# Designing a minibinder against a *Pacificimonas flava* heavy metal resistance protein

A helical surface that mixes hydrophobic and charged side chains poses a chemical problem: a partner must cover the greasy patches without stranding polar groups away from water. The target here, a heavy metal resistance protein from *Pacificimonas flava*, presented such a site.

Target sequence: MADQASGLHEFVHEELDLTEAQERQLDALELRYAPERSSLEKKLAAANRKLAAAIKSEHRYGPRVSLAIENVHQILGDMQKTTVDHVFAMRELLSAEQRVEFDRRVNEALTRAED

Starting binder, 72 residues: SDDQREFARARLKQLREYAEANGASEELREEVEELLDEVENGDPSDEELQEILIRMFQRKSQVYLEKLDRLQ

Backbone model:
């Protein structure tokens, strides 16, 4: 279980030799994005519960299941947009040299199974 | 029913491919394989197929969240 247990934020703080100013800026960024991420996780849990209920009540891929799936997909899409926005915001705070390593780490996270 | 079984099989095969493409953990990939095996080899009732589909959608969300967590 792994391995990339430290996320991108932790990688940046531990591996990129940040200045004190960069560290403070990245911490402020995390405080800005964390509440939105938490809210979306709660919405996803609720959407998944509604999907389970729809599957049990409709007994087929009908209108209620279809709508519940669409709702889950919308929330996952919102989470992706927020995550990507956060990634670009972190990148903006880095020097050109730090960005080379950052970009490699992002690519590894996106394509983890490619060795 | 045959329709529900075919639907579950198709969705689980898609989930297996999605999990591999997105670097899902070994634990998640094993869970997906178990669901697919149950559909292909377990002869599930319609009620069991409903539970399999619910778990399939839960695993799909988990694969997506594991990927996003790597970017957090």
């Amino acid at each position: 279980m792994a391995d990339q247990a430290s996320g991108l934020h932790e990688f940046v703080h531990e591996e990129l030799d940040l200045t004190e100013a960069q560290e403070r800026q990245l911490d402020a960024l995390e405080l800005r994005y964390a509440p939105e991420r938490s809210s979306l996780e709660k919405k996803l849990a609720a959407a998944n519960r509604k999907l389970a209920a729809a599957i049990k009540s409709e007994h087929r891929y009908g209108p209620r299941v279809s709508l519940a799936i669409e709702n889950v997909h919308q929330i996952l899409g919102d989470m992706q947009k927020t995550t990507v926005d956060h990634v670009f915001a972190m990148r903006e705070l880095l020097s050109a040299e730090q960005r080379v390593e950052f970009d490699r780490r992002v690519n590894e996270a996106l394509t983890r199974a490619e060795d | 029913s045959d329709d529900q079984r075919e639907f579950a099989r198709a969705r689980l095969k898609q989930l297996r491919e999605y999990a591999e493409a997105n670097g899902a953990s070994e634990e998640l990939r094993e869970e997906v394989e178990e669901l697919l095996d149950e559909v292909e080899n377990g002869d599930p009732s319609d009620e069991e197929l409903q539970e399999i589909l619910i778990r399939m959608f839960q695993r799909k969300s988990q694969v997506y969240l594991e990927k996003l967590d790597r970017l957090q």

Every structure and outcome came from computing and comparing predicted complexes, not from measurement. Each step mutated the parent, meaning the best design so far.

## Step 1: E27Y and I54L

Binder Glu27, in helix 2, had no regular partner, while Ile54, in helix 3, rested against target Ala52, Ile55 and Lys56. The mutations weakened predicted affinity and were dropped. Leu54 no longer reached target Lys56, suggesting that side-chain branching mattered here.

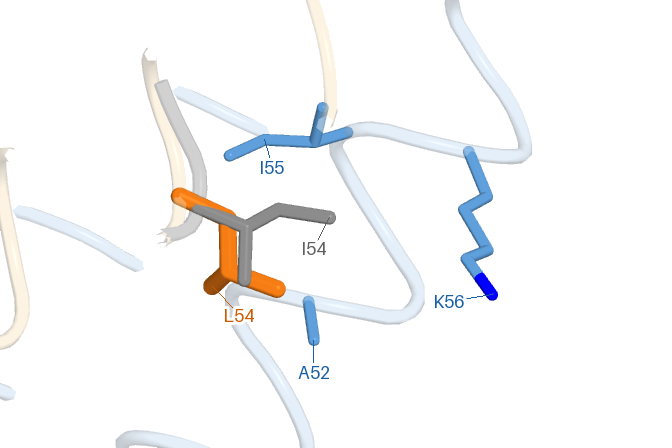
I54L, with the old side chain gray, the new one orange, and target Ala52, Ile55 and Lys56 blue. The close-ups each come from a single predicted structure, whose polar contacts are dashed; only those that persist from model to model count as bonds in the text.

## Step 2: S61R and D69N

In helix 3, Ser61 grazed target Leu44, Asn48, Val72 and Leu76, and Asp69 grazed target Gly7. The outcome for predicted binding was essentially no change, so the parent stayed. Arg61 lay against target Leu44 and Asn48, a gain perhaps offset by binder Tyr64 losing its packing against target Gln80.

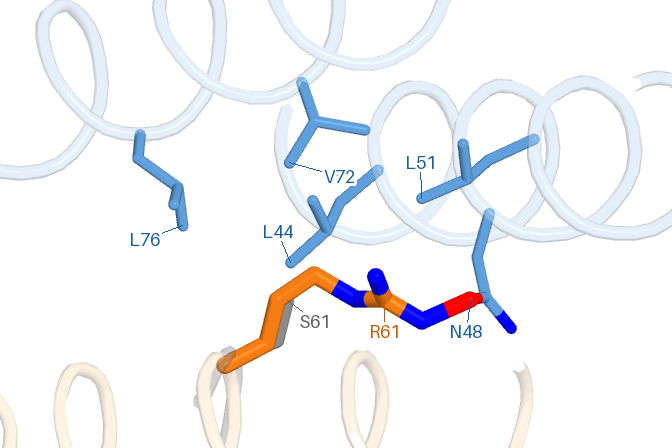
S61R beside target Leu44, Asn48, Val72 and Leu76.

## Step 3: L53Y and Q72N

Leu53, in helix 3, brushed target Ile55, while the binder's terminal Gln72 hydrogen-bonded to target Arg37, Thr83 and the His9 backbone. This variant reduced predicted binding and was discarded. Tyr53 found no lasting partner, and Asn72 added a backbone bond to target Leu8 but lost the Arg37 and Thr83 bonds. Helix 1 also lost contacts, and either mutation could have been responsible.

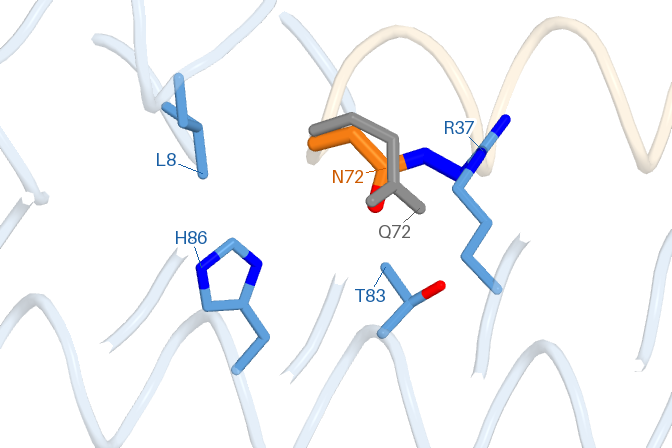
Q72N among target Leu8, Arg37, Thr83 and His86.

## Step 4: R11H, E20K and L68K

In helix 1, Arg11 skimmed target Tyr61 and Glu20 had no partner. Leu68, in helix 3, lay against target Met79, Gln80 and Thr83. Set against the parent, the variant was predicted to bind about equally and was not kept. Lys68 formed a salt bridge with target Glu41 but approached the target's positive Arg37, so attraction and repulsion may have cancelled.

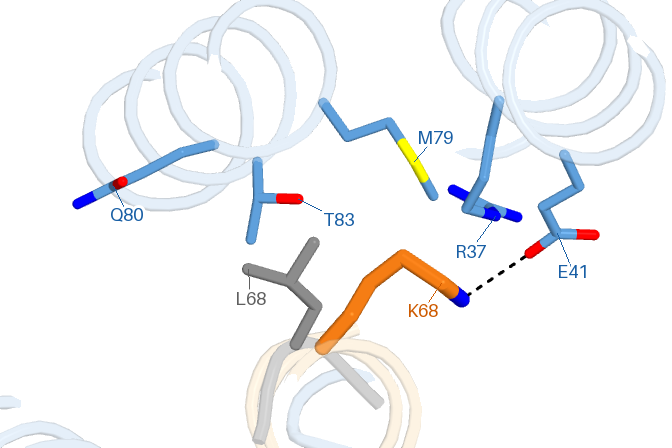
L68K with target Arg37, Glu41, Met79, Gln80 and Thr83.

## Step 5: I54L and L65F

Binder Ile54 met target Ala52, Ile55 and Lys56, and Leu65, further along helix 3, met target Leu44 and Met79. This form was predicted to grip far less tightly and was dropped. The binder shifted, leaving Leu54 with only target Ile55 and Phe65 with only target Met79. Since I54L cost less in step 1, the bulky ring probably added to the damage.

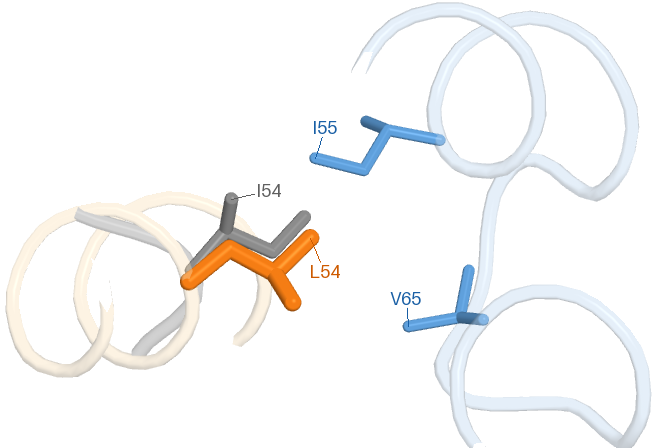
I54L near target Ile55 and Val65, with the old binder laid onto the new pose.

## Step 6: Q50N, I54A and R70N

Along helix 3, Gln50 touched target Ile55 and hydrogen-bonded to His59, Ile54 covered the patch around target Ala52, and Arg70 bonded to the target's Ala109 backbone beside Arg112. Predicted affinity fell steeply, and the parent stayed. The binder could not be placed reliably, so its contacts offered no explanation, though trimming Ile54 plausibly removed important hydrophobic surface.

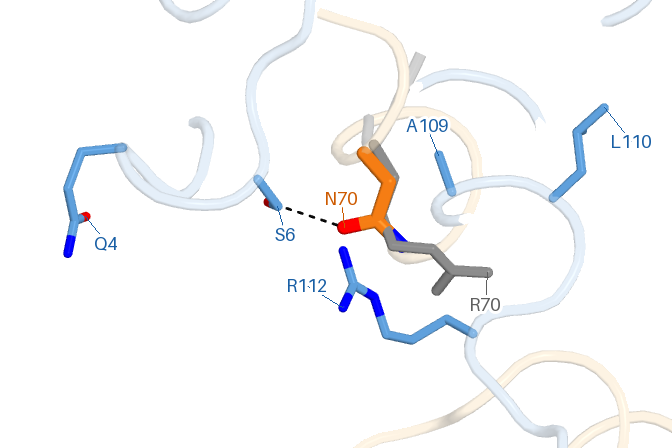
R70N with target Ala109, Leu110 and Arg112.

## Step 7: F57W and R70Y

Phe57, in helix 3, nestled against target Leu51, Ile55 and Ile69, while Arg70 lay against target Ala109 and Arg112. The outcome was a large decline in predicted binding, and neither mutation was kept. No trustworthy arrangement emerged. Tryptophan may have fitted the hydrophobic patch poorly, but its effect could not be separated from that of R70Y.

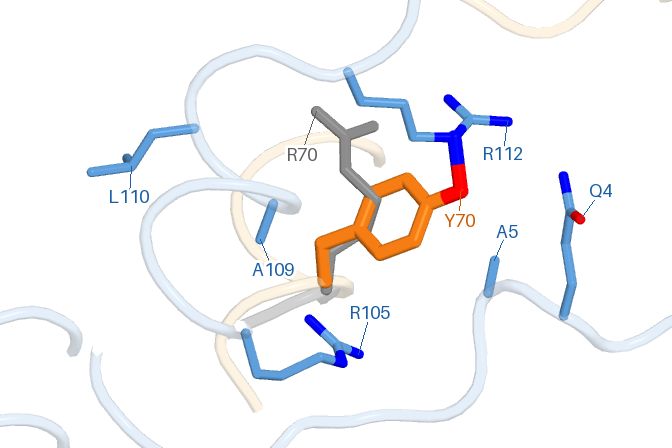
R70Y with target Arg105, Ala109, Leu110 and Arg112.

## Step 8: E51Q, I54T and F57H

Glu51, in helix 3, formed a salt bridge with target Lys56, while binder Ile54 and Phe57 shared the surface around target Ile55. The variant sharply reduced modelled binding and was set aside. Gln51 lost the bridge, Thr54 kept only target Ile55, and His57 kept only target Ile69. Polar side chains probably made poor partners for this greasy surface.

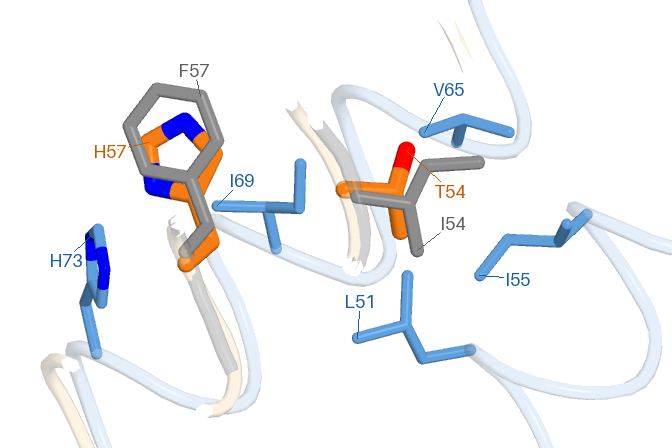
F57H and I54T near target Leu51, Ile55 and Ile69, with the old binder laid onto the new pose.

## Step 9: N22V, D46E and Q50D

Asn22 in helix 1 and Asp46 in helix 3 lacked regular partners, while Gln50 engaged target Ile55 and His59. The variant was a stronger predicted binder and became the parent. The longer Glu46 reached target His59, Asp50 preserved the glutamine's contacts, and Val22 brushed target Arg112. Carboxylates may suit the surroundings of that histidine, although no mutation was tested alone.

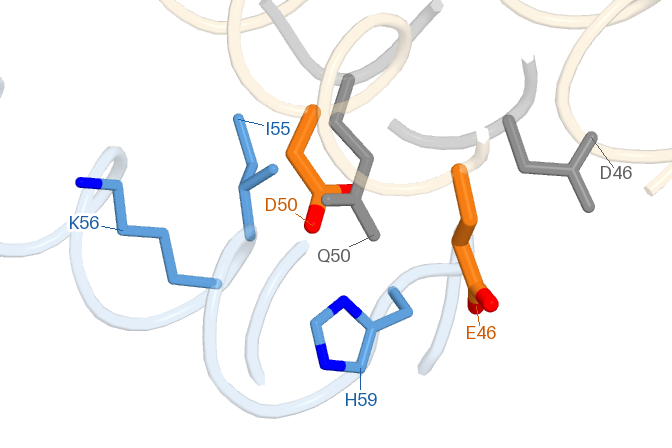
Q50D and D46E beside target Ile55, Lys56 and His59.

## Step 10: Q4M and Q72S

Gln4, in helix 1, touched target His59 and bonded to its backbone. Binder Gln72 bonded to target Thr83 and the Leu8 and His9 backbones. This form was predicted to grip more tightly and became the parent. Met4 spread across target His59, Arg60 and Tyr61, while Ser72 kept the His9 bond and met target Tyr33. Binder Phe7 also reached target Ile69, so broader packing may have outweighed the lost hydrogen bonds.

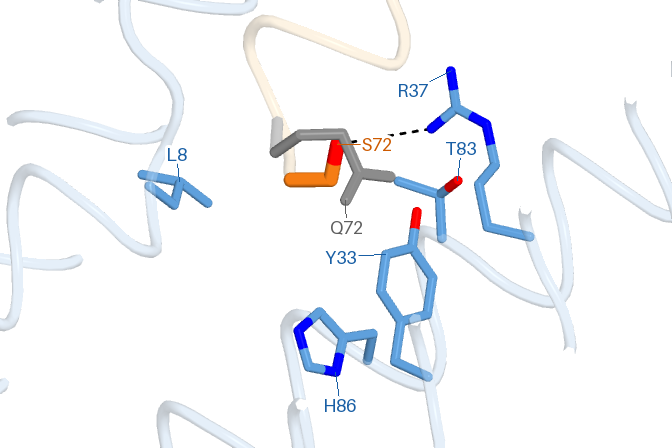
Q72S among target Leu8, Tyr33, Arg37 and Thr83.

## Step 11: E46Y and S72Y

Binder Glu46 leaned on target His59, and Ser72 engaged target His9 and Tyr33. The mutations weakened predicted affinity and were dropped. Both tyrosines preserved those contacts, and Tyr72 added a hydrogen bond to target Glu30. Although binder Phe7 lost target Ile69, the contacts did not clearly explain the decline.

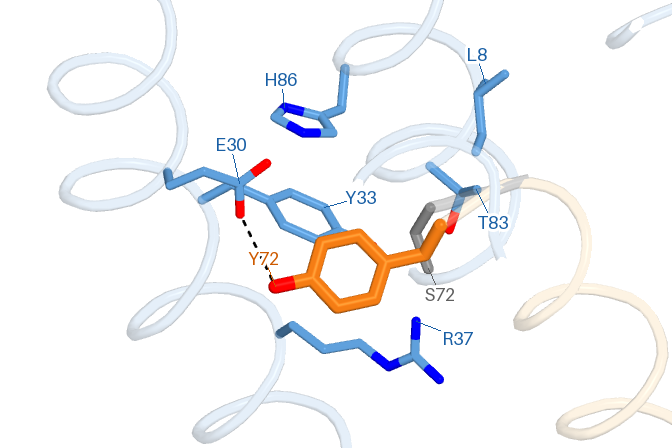
S72Y among target Glu30, Tyr33, Arg37 and Thr83.

## Step 12: E51A and S61G

Binder Glu51 paired with target Lys56, and Ser61 now touched target Leu44 and hydrogen-bonded to Asn48. The outcome was a decline in predicted binding, so the parent stayed. Ala51 lost the salt bridge, and Gly61 merely grazed target Leu44. Either loss could have mattered, and glycine also tends to destabilize helices.

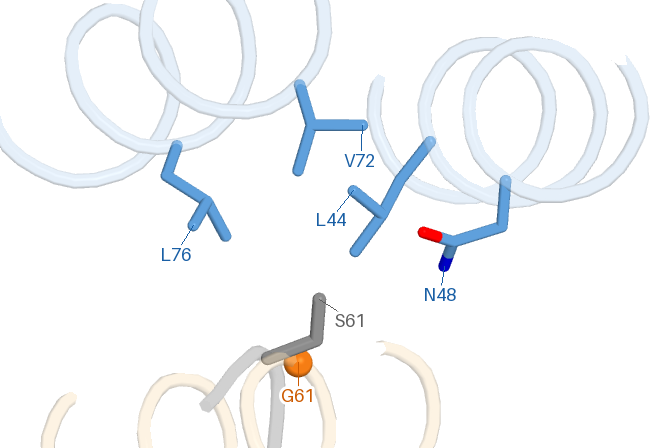
S61G beside target Leu44, Asn48, Val72 and Leu76.

## Step 13: F7L and K60T

Phe7, in helix 1, rested on target Tyr61 and Ile69, while Lys60, in helix 3, hydrogen-bonded to target His73. The variant reduced computed binding and was discarded. Leu7 retained only target Tyr61, and Thr60 lost the histidine, suggesting that the shorter side chains lacked reach.

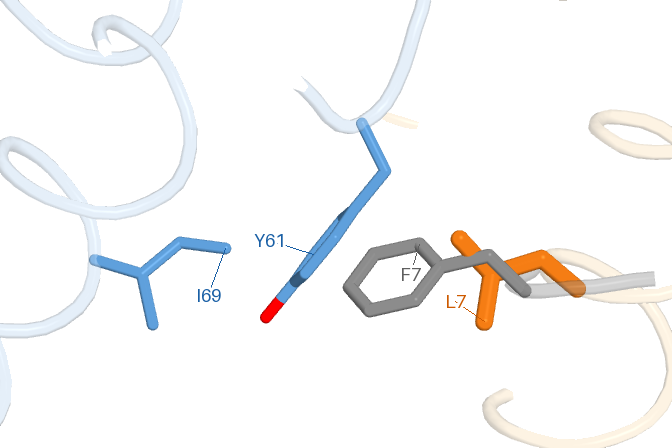
F7L beside target Tyr61 and Ile69.

## Step 14: F7Y and F57R

Both binder phenylalanines touched target Ile69, with Phe7 also against target Tyr61 and Phe57 against target Leu51. The variant was a far weaker predicted binder than the parent and was dropped. Its placement was too uncertain to interpret, but forcing a charged arginine onto a hydrophobic patch was a likely cause.

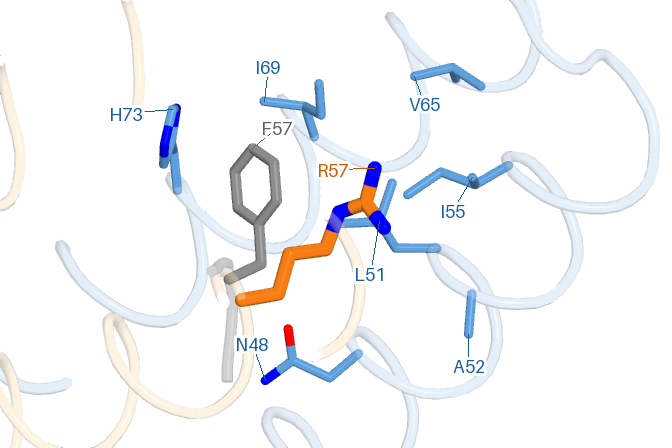
F57R laid onto the earlier design's pose, near target Leu51, Ile55 and Ile69.

## Step 15: L65I, L68M and L71F

Near the end of helix 3, Leu65 contacted target Glu41 and Met79; Leu68, target Met79, Gln80 and Thr83; and Leu71, target Thr83 and Leu110. This form was predicted to grip about as tightly, and the parent stayed. Ile65 made only glancing contact, Met68 shifted toward target Tyr33 and Arg37, and Phe71 added target Val87 and Ala109. Gains and losses apparently balanced.

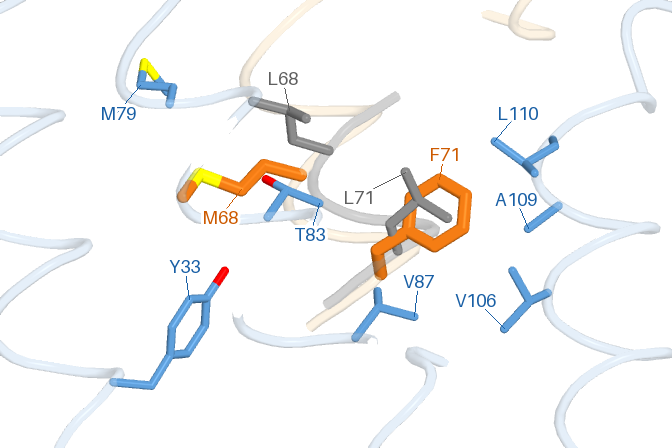
L71F and L68M among target Tyr33, Met79, Thr83, Val87 and Leu110.

## Step 16: F7L, D50R and E51R

Binder Phe7 touched target Tyr61 and Ile69, Asp50 engaged target Ile55 and His59, and Glu51 paired with target Lys56. The mutations weakened predicted affinity and were not kept. Arg50 bonded to the target backbone at Ile55 and His59, but Arg51 lost the salt bridge and Leu7 again lost target Ile69. Reversing the charges near a lysine probably contributed.

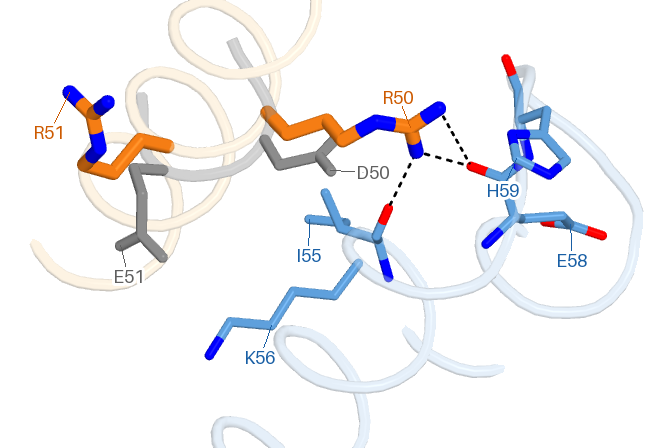
D50R and E51R beside target Ile55, Lys56, Glu58 and His59.

## Step 17: E46D and L65W

Binder Glu46 reached target His59, and Leu65 lay against target Glu41 and Met79. The outcome for predicted binding was a decline, and the parent stayed. Asp46 lost the histidine, while Trp65 added target Arg37 and binder Ser72 lost target Tyr33. The shorter acid, the larger ring or both may have been responsible.

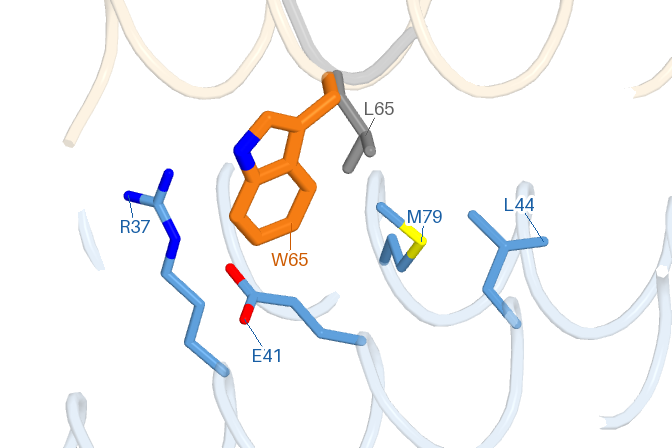
L65W among target Arg37, Glu41, Leu44 and Met79.

## The final design

The best design came from step 10 and carried Q4M, N22V, D46E, Q50D and Q72S. It was predicted to bind far better than the start, with a confidently modelled interface.

Final sequence: SDDMREFARARLKQLREYAEAVGASEELREEVEELLDEVENGDPSEEELDEILIRMFQRKSQVYLEKLDRLS

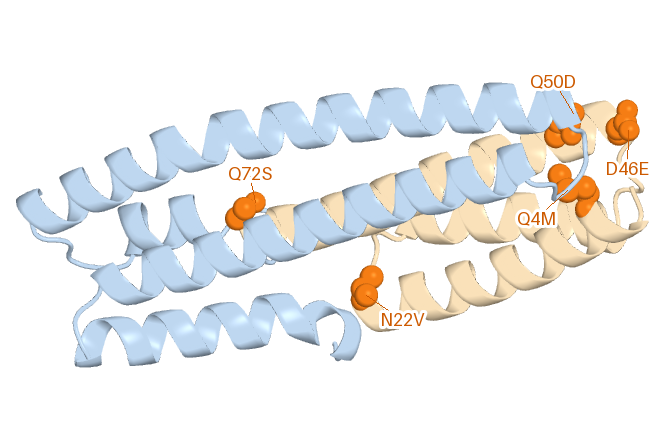
The final complex, with the target pale blue, the binder pale orange, and side chains that differ from the start as orange spheres.

## What this target wants

Because mutations always came in groups, preferences at single positions remain inferences. The predictions favored a hydrophobic face on binder helix 3, with Ile54 and Phe57 covering target Leu51, Ala52, Ile55 and Ile69. Binder Tyr64, Leu65, Leu68 and Leu71 extended that face over target Leu76, Met79, Thr83 and Leu110, with positions 68 and 71 tolerating some variation. From helix 1, Met4 and Phe7 supplied nonpolar cover for target Tyr61.

Among polar contacts, the predictions favored binder Glu46 and Asp50 beside target His59, Glu51 opposite target Lys56, and Lys60 reaching target His73. A small terminal serine was enough to keep the backbone bond to target His9.

They disfavored designs that reshaped or shrank binder Ile54, made position 57 polar or larger, placed an aromatic ring at 65, or removed the negative charge at 51.